# Side-chain swaps in a minibinder against a Bacteroides fragilis lipoprotein

The target was the BF3164 family lipoprotein from Bacteroides fragilis.

Target sequence: MAELPFDAGEVSGLEKGTVFGGILKANSKQSKFVLSIRASDVFEIYRVSDDGINRVYVSPFKHIPKTWKKGGGYAIDYNQSIGGIKNIAVSDDLICFSLFLQNYNEAAKTDFASNELFCFDWDGNKVKKYVLPFPIGNFCIDGTHIYGVRNFEDKIIIYRFNM

Starting minibinder: MIEEFTFSKEEFDRMVRKAAEYFGVSESDVEALLEHPSPDGLLFQPEQAFPDKAKAIIVTKDGEVFPVN

Here is the predicted structure of the unmutated complex.
Amino acid sequence: MAELPFDAGEVSGLEKGTVFGGILKANSKQSKFVLSIRASDVFEIYRVSDDGINRVYVSPFKHIPKTWKKGGGYAIDYNQSIGGIKNIAVSDDLICFSLFLQNYNEAAKTDFASNELFCFDWDGNKVKKYVLPFPIGNFCIDGTHIYGVRNFEDKIIIYRFNM
Amino acid sequence: MIEEFTFSKEEFDRMVRKAAEYFGVSESDVEALLEHPSPDGLLFQPEQAFPDKAKAIIVTKDGEVFPVN
């Protein structure tokens, strides 16, 4: 994990990965991957080549993780932190995720519900945002459609819509 | 326009179980692969990492598996 894009105090390289690292997804060629940063609206894009792994994009961010020192190391203060990228689905062309922008404890009351999907290309350019009439659960994309699963009463509903 | 396809939990669990058996992977790995729902079943598209270069399959809600090229 490269250097954090924000000041987190004096954290070790191992702590940067184990404390702040979130969801990791790679494109099908495994030439790039996206990494979310826990308890924030930050994500990073890395390129994998013969020369190694290089960070090539850091999202603009409004919220960084709040931390406190616990037992000789750092921990995320989920009571003071806002936000998180909950689900990431990728295709060869797109990175799509849901985001909650609430305090972690408040978000937990609704199982981290969000009805918005944010989609970026693998260079970090914003492509589109989708607003659904229901909370987003698990979902995937195939470059043409978004497919998701939601529960309603005793039934499983699979939904599909055009990107 | 959002299209919706509804299954009972028993039907969904059966389809997921059959797809996991076919691909030789866990049920949680299979749930992320579903595409192209219809009233009678689901299409599952394997990832390149799945063993034996498995092809896409259609699983009916009765649990019948039909490979697709």

Every structure and every change in binding described here was predicted by computation, not measured.

## 1. Q48W

The first candidate put tryptophan at binder Gln48, a loop residue that only grazed target Ser28. It underperformed in silico against the starting design, which remained the parent, the best design so far. No reliable pose emerged, so the cause was unclear.

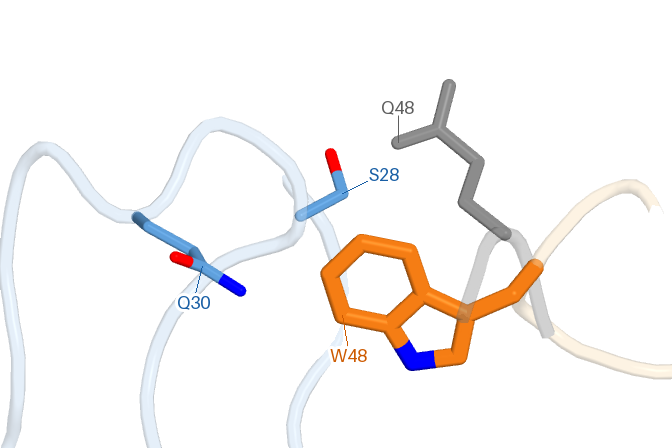
Q48W laid onto the parent's pose near target Ser28 and Gln30, with the old side chain gray, the new one orange and target residues blue. The close-ups each come from a single predicted structure, whose polar contacts are dashed; the text counts only contacts that most of the models share.

## 2. E4D/F5M

Both swaps fell in the binder's first strand. Glu4 formed a salt bridge with target Arg150 and lay against Ile157, while binder Phe5 paired its backbone with target Ile158 and packed on Arg160.

The pair was predicted to impair binding severely, and the binder could not be placed with confidence. A shorter acid and a lost ring might each have loosened the strand.

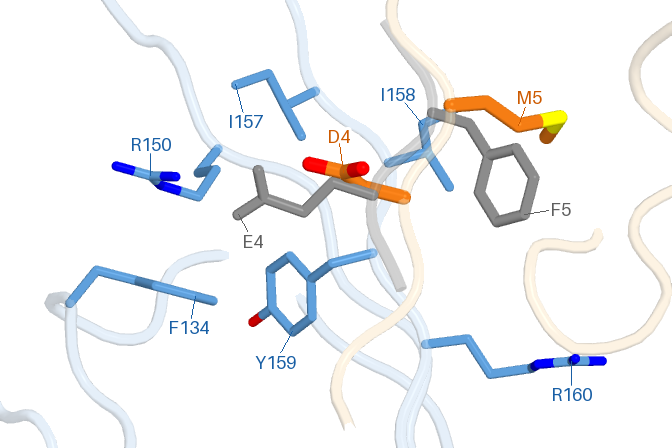
E4D/F5M with target Phe134, Arg150 and Ile157 through Arg160.

## 3. F12Y/L42Y

Binder Phe12, in the first helix, rested on target Ile156 and Ile158, and binder Leu42, in the third strand, also met Ile158. Making both tyrosine was computed to be strongly unfavorable and left the pose uncertain. Added bulk and hydroxyl groups may have suited this nonpolar patch poorly.

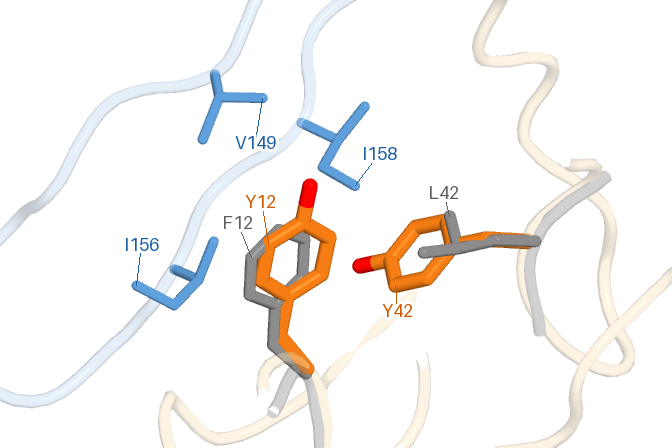
F12Y/L42Y laid onto the parent's pose by target Val149, Ile156 and Ile158.

## 4. F12Y/L42S

The same two binder residues on the target's isoleucine patch now became tyrosine and serine. This candidate was inferior by the score and again lacked a dependable pose. The loss was smaller than with Tyr42, suggesting that extra bulk at binder position 42 cost more than a small polar side chain.

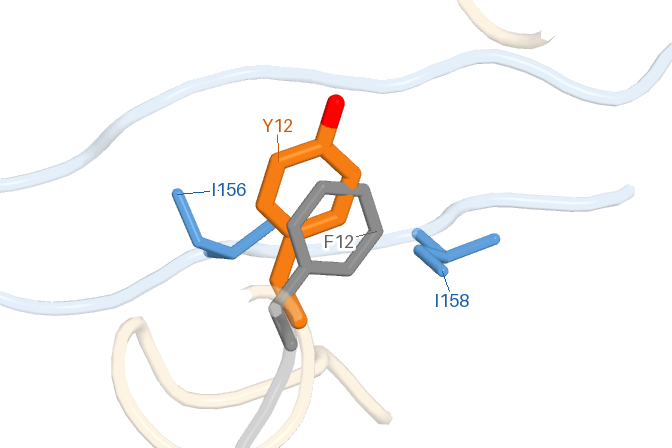
F12Y laid onto the parent's pose by target Ile156 and Ile158.

## 5. A32N/L33G

Binder Ala32, in the second helix, brushed target Cys140, and the loop residue after it, Leu33, had no steady contact. Together the swaps were expected to help, and the candidate became the parent.

Binder Asn32 packed against target Asn138 and hydrogen-bonded both to it and to the Phe139 backbone. Binder Gly33 sat lightly by target Cys140, and binder Ile2 picked up target Tyr159. The amide offered bonds that alanine's methyl could not, and glycine may have eased the turn, but neither swap was tested alone.

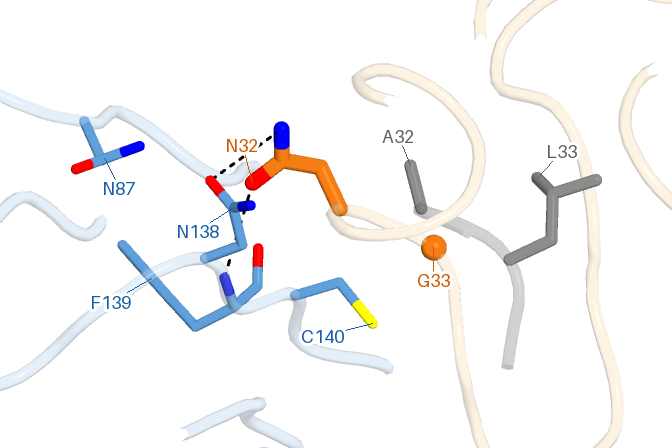
A32N/L33G with target Asn87, Asn138, Phe139 and Cys140.

## 6. F12Y

In this parent, binder Phe12 touched target Val149, Ile156 and Ile158. Adding only a hydroxyl was predicted to impair binding.

Tyr12 kept just Ile156. The binder's first strand also traded contacts, gaining some but losing Glu4's salt bridge to target Arg150 and Phe7's packing on target Ile158. The hydroxyl probably fitted badly where the ring had been covering nonpolar surface.

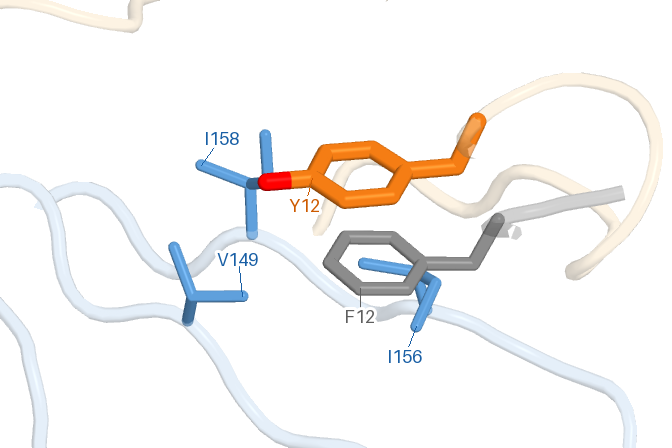
F12Y with target Val149, Ile156 and Ile158.

## 7. L34E/E35L

This candidate exchanged neighbors in the binder's second strand. Leu34 skimmed target Cys140, Tyr147, Val149 and Ile158, while binder Glu35 lay on target Cys140 and Tyr147, close to the like-charged Asp142.

The exchange underperformed in silico and gave no trustworthy pose. It may simply have moved the carboxylate to another unwelcoming, largely nonpolar spot.

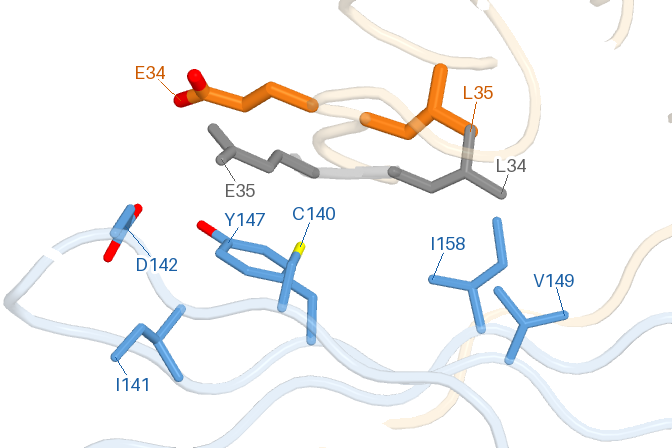
L34E/E35L with target Cys140, Ile141, Asp142, Tyr147, Val149 and Ile158.

## 8. E31K/L34G

Binder Glu31, in the second helix, packed and hydrogen-bonded with target Asn138, and binder Leu34 made its light contacts around target Cys140. Lysine and glycine in their places were expected to hurt badly, with no convincing pose. Either the charge reversal or the loss of a strand side chain could have been responsible.

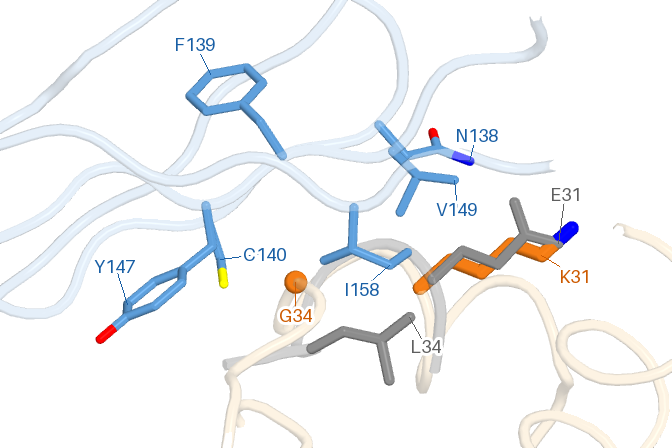
E31K/L34G laid onto the parent's pose near target Asn138, Phe139, Cys140, Tyr147, Val149 and Ile158.

## 9. E35F/A49P

Binder Glu35 still lay on target Cys140 and Tyr147 near Asp142, whereas Ala49, in a binder loop, had no lasting contact. The double swap outperformed the parent in silico and was carried forward.

Binder Phe35 packed on target Val149 and Ile158, and binder Phe12 gave up Val149. Binder Glu4 lost its bridge to target Arg150 but gained Tyr159, and binder Lys9 made a backbone bond with target Asp154. Trading a repelled acid for a ring on nonpolar surface seemed the likeliest explanation, though Pro49, still out of contact, might have stiffened its loop.

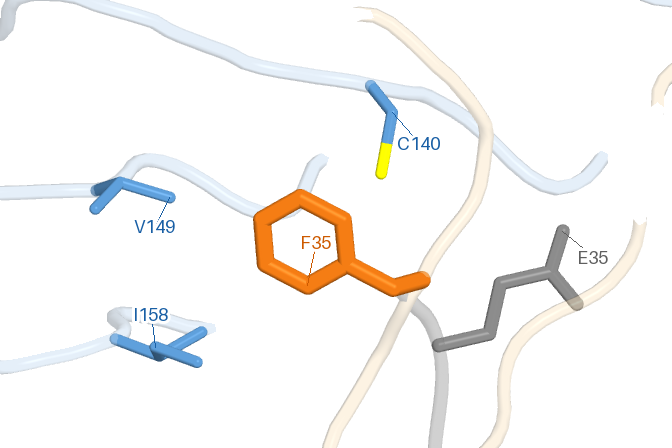
E35F with target Cys140, Val149 and Ile158, the old binder laid onto the new pose.

## 10. M1E

The binder's first residue, Met1, only glanced off target Arg160, Phe161 and Asn162. Glutamate there was computed to be about neutral and was not kept. It made the same faint contacts, with no salt bridge to the arginine, as might be expected of a loose chain end.

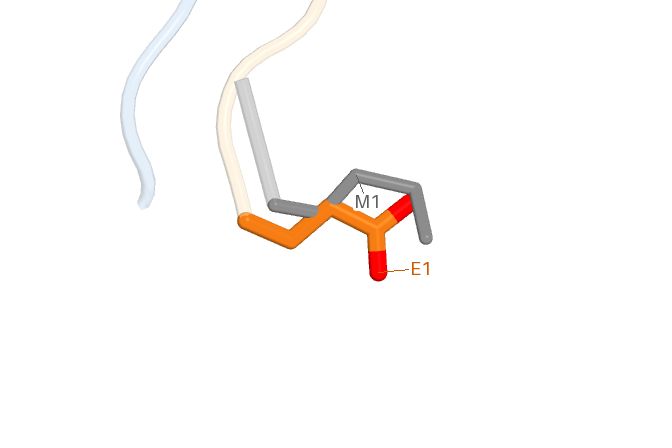
M1E, with no target residue close enough to draw.

## 11. E4N

Binder Glu4 now lay against target Ile157 and Tyr159. Asparagine in its place was inferior by the score. It touched the same residues, so the contacts did not explain the loss, although glutamate's length, charge or better fit to a strand could have mattered.

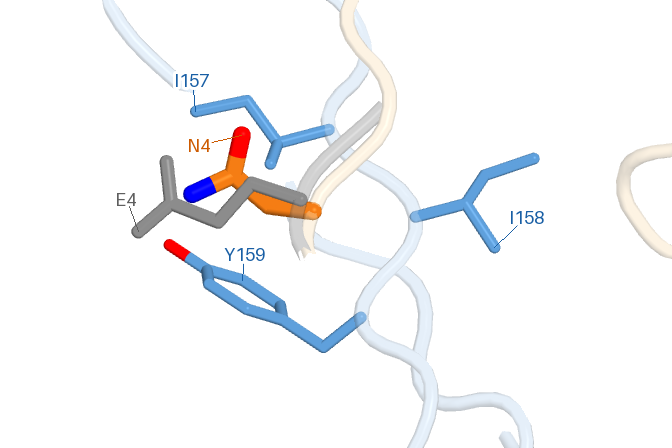
E4N with target Ile157, Ile158 and Tyr159.

## 12. F12Y

The tyrosine swap returned in a parent where binder Phe12 touched only target Ile156. This time it was predicted to improve binding, and it was retained.

Tyr12 stayed on Ile156, and binder Phe35 added target Cys140. With Phe35 already covering target Val149 and Ile158, the hydroxyl presumably no longer cost the packing it had in candidate 6. That would account for tolerance, but the reason for an actual gain was less clear.

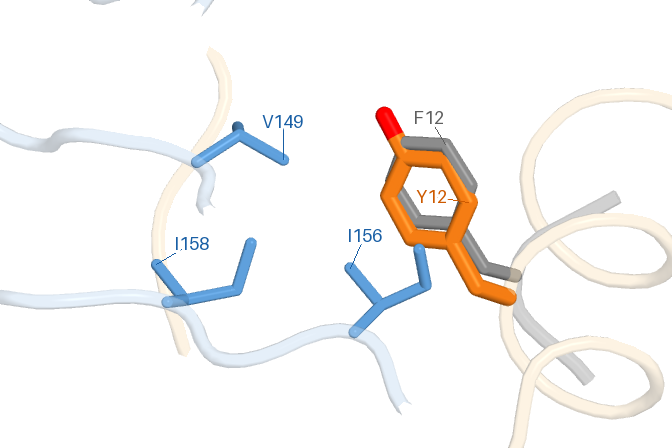
F12Y with target Val149, Ile156 and Ile158.

## 13. Y12R/E47Q

Binder Tyr12 rested on target Ile156, and Glu47, in a binder loop, packed and formed a salt bridge with target Lys25. These swaps were computed to be highly unfavorable, and no firm pose was found. They put a charge beside nonpolar surface and removed one from an ion pair, either of which could have done harm.

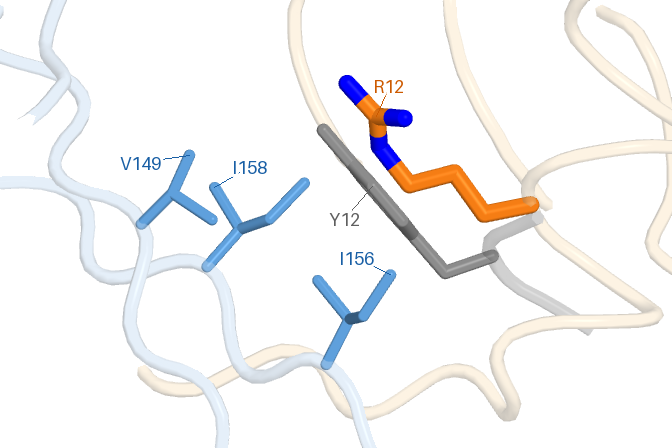
Y12R with target Val149, Ile156 and Ile158.

## 14. E4D/P37Q

Binder Glu4 contacted target Ile157 and Tyr159, while Pro37, in the binder's second strand, sat against target Tyr147 and Ile158. The candidate fell far short of the parent in silico, and its placement was unresolved. Glutamine probably replaced proline's compact ring poorly, but the shortened acid, also present in candidate 2, was equally suspect.

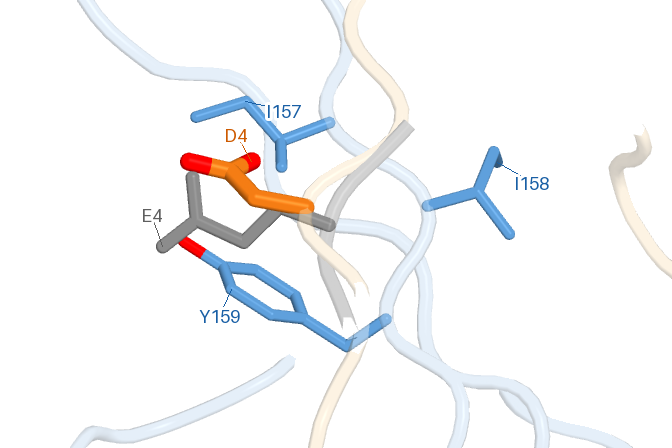
E4D laid onto the parent's pose by target Ile157, Ile158 and Tyr159.

## 15. L34F/E47D

By now binder Leu34 packed only on target Cys140, and binder Glu47 still paired with target Lys25. This combination was superior by the score and became the parent.

Binder Phe34 spread across target Cys140, Ile141, Asp142 and Tyr147, and its neighbor Phe35 gained target Gly148. Binder Asp47 kept the salt bridge while giving up the packing. The ring's wider coverage was the more plausible source of the gain, though the swaps were not separated.

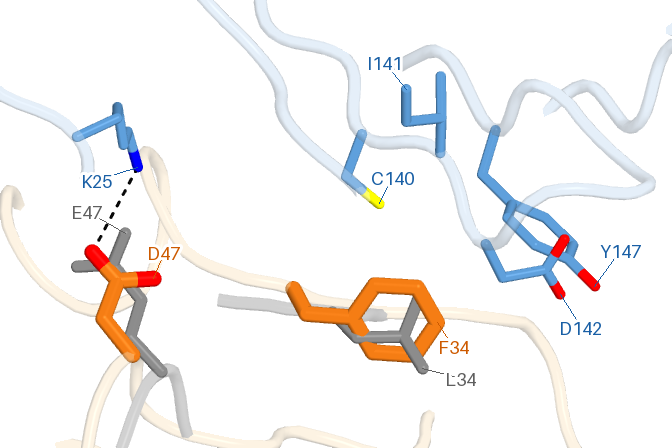
L34F/E47D with target Lys25, Cys140, Ile141, Asp142 and Tyr147.

## 16. Q48W

Tryptophan was tried again at binder Gln48, which now just brushed target Gln30. Predicted binding was essentially unchanged, and the parent stood. Trp48 did pack on target Ala26 and Gln30, but these contacts at the rim apparently added little.

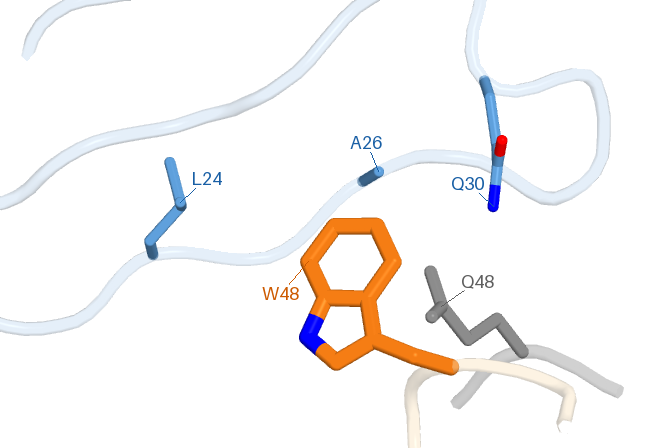
Q48W with target Leu24, Ala26 and Gln30.

## 17. F5M/G33D

Binder Phe5 paired its backbone with target Ile158 and packed on Ile158 and Arg160. Binder Gly33 lay lightly against target Lys25 and Cys140. The swaps were expected to hurt greatly and were dropped.

Met5 kept the backbone bond but lost the packing, and Asp33 found no stable partner. Nearby, binder Asn32 lost a backbone bond to target Lys25, and binder Phe34 left target Cys140 and Ile141. Both parts of the interface seemed to suffer, despite the return of binder Glu4's bridge to target Arg150.

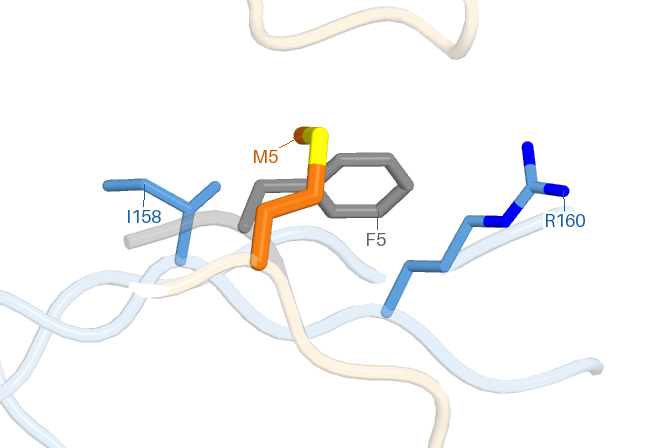
F5M with target Ile158 and Arg160.

## The resulting design

Candidate 15 was the best overall, carrying F12Y/A32N/L33G/L34F/E35F/E47D/A49P. It far outperformed the starting design in silico, and its interface was modelled with confidence.

Final sequence: MIEEFTFSKEEYDRMVRKAAEYFGVSESDVENGFFHPSPDGLLFQPDQPFPDKAKAIIVTKDGEVFPVN

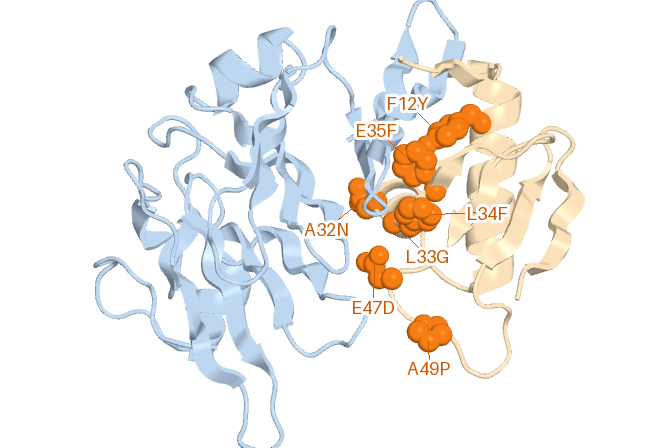
The final complex, with the target pale blue, the binder pale orange and the side chains that differ from the start as orange spheres.

## What this target wants from a binder

The predictions favored a binder strand whose residues 3, 5 and 7 paired through the backbone with target Arg160, Ile158 and Ile156. Along it, the binder kept a nonpolar Ile2, an acidic Glu3 for target Arg160, a full-length Glu4, and rings at 5 and 7 over target Ile158.

They also favored broad nonpolar cover of target Cys140, Tyr147, Val149 and Ile158, supplied by binder Phe34, Phe35 and Pro37. Binder position 12 suited an aromatic ring on target Ile156, with tyrosine preferred only in the parent carrying E35F/A49P. At the edge, the best design had binder Asn32 and Gly33 leading into the second strand, and an acid at 47 facing target Lys25.

Candidates were predicted to fare worse when they shortened binder Glu4, put methionine at 5, brought charge to 12, 33 or 34, or made 37 or 42 polar, although most of those swaps came in pairs and could not be blamed individually. Glutamate at binder position 1 and tryptophan at 48 offered no computed benefit.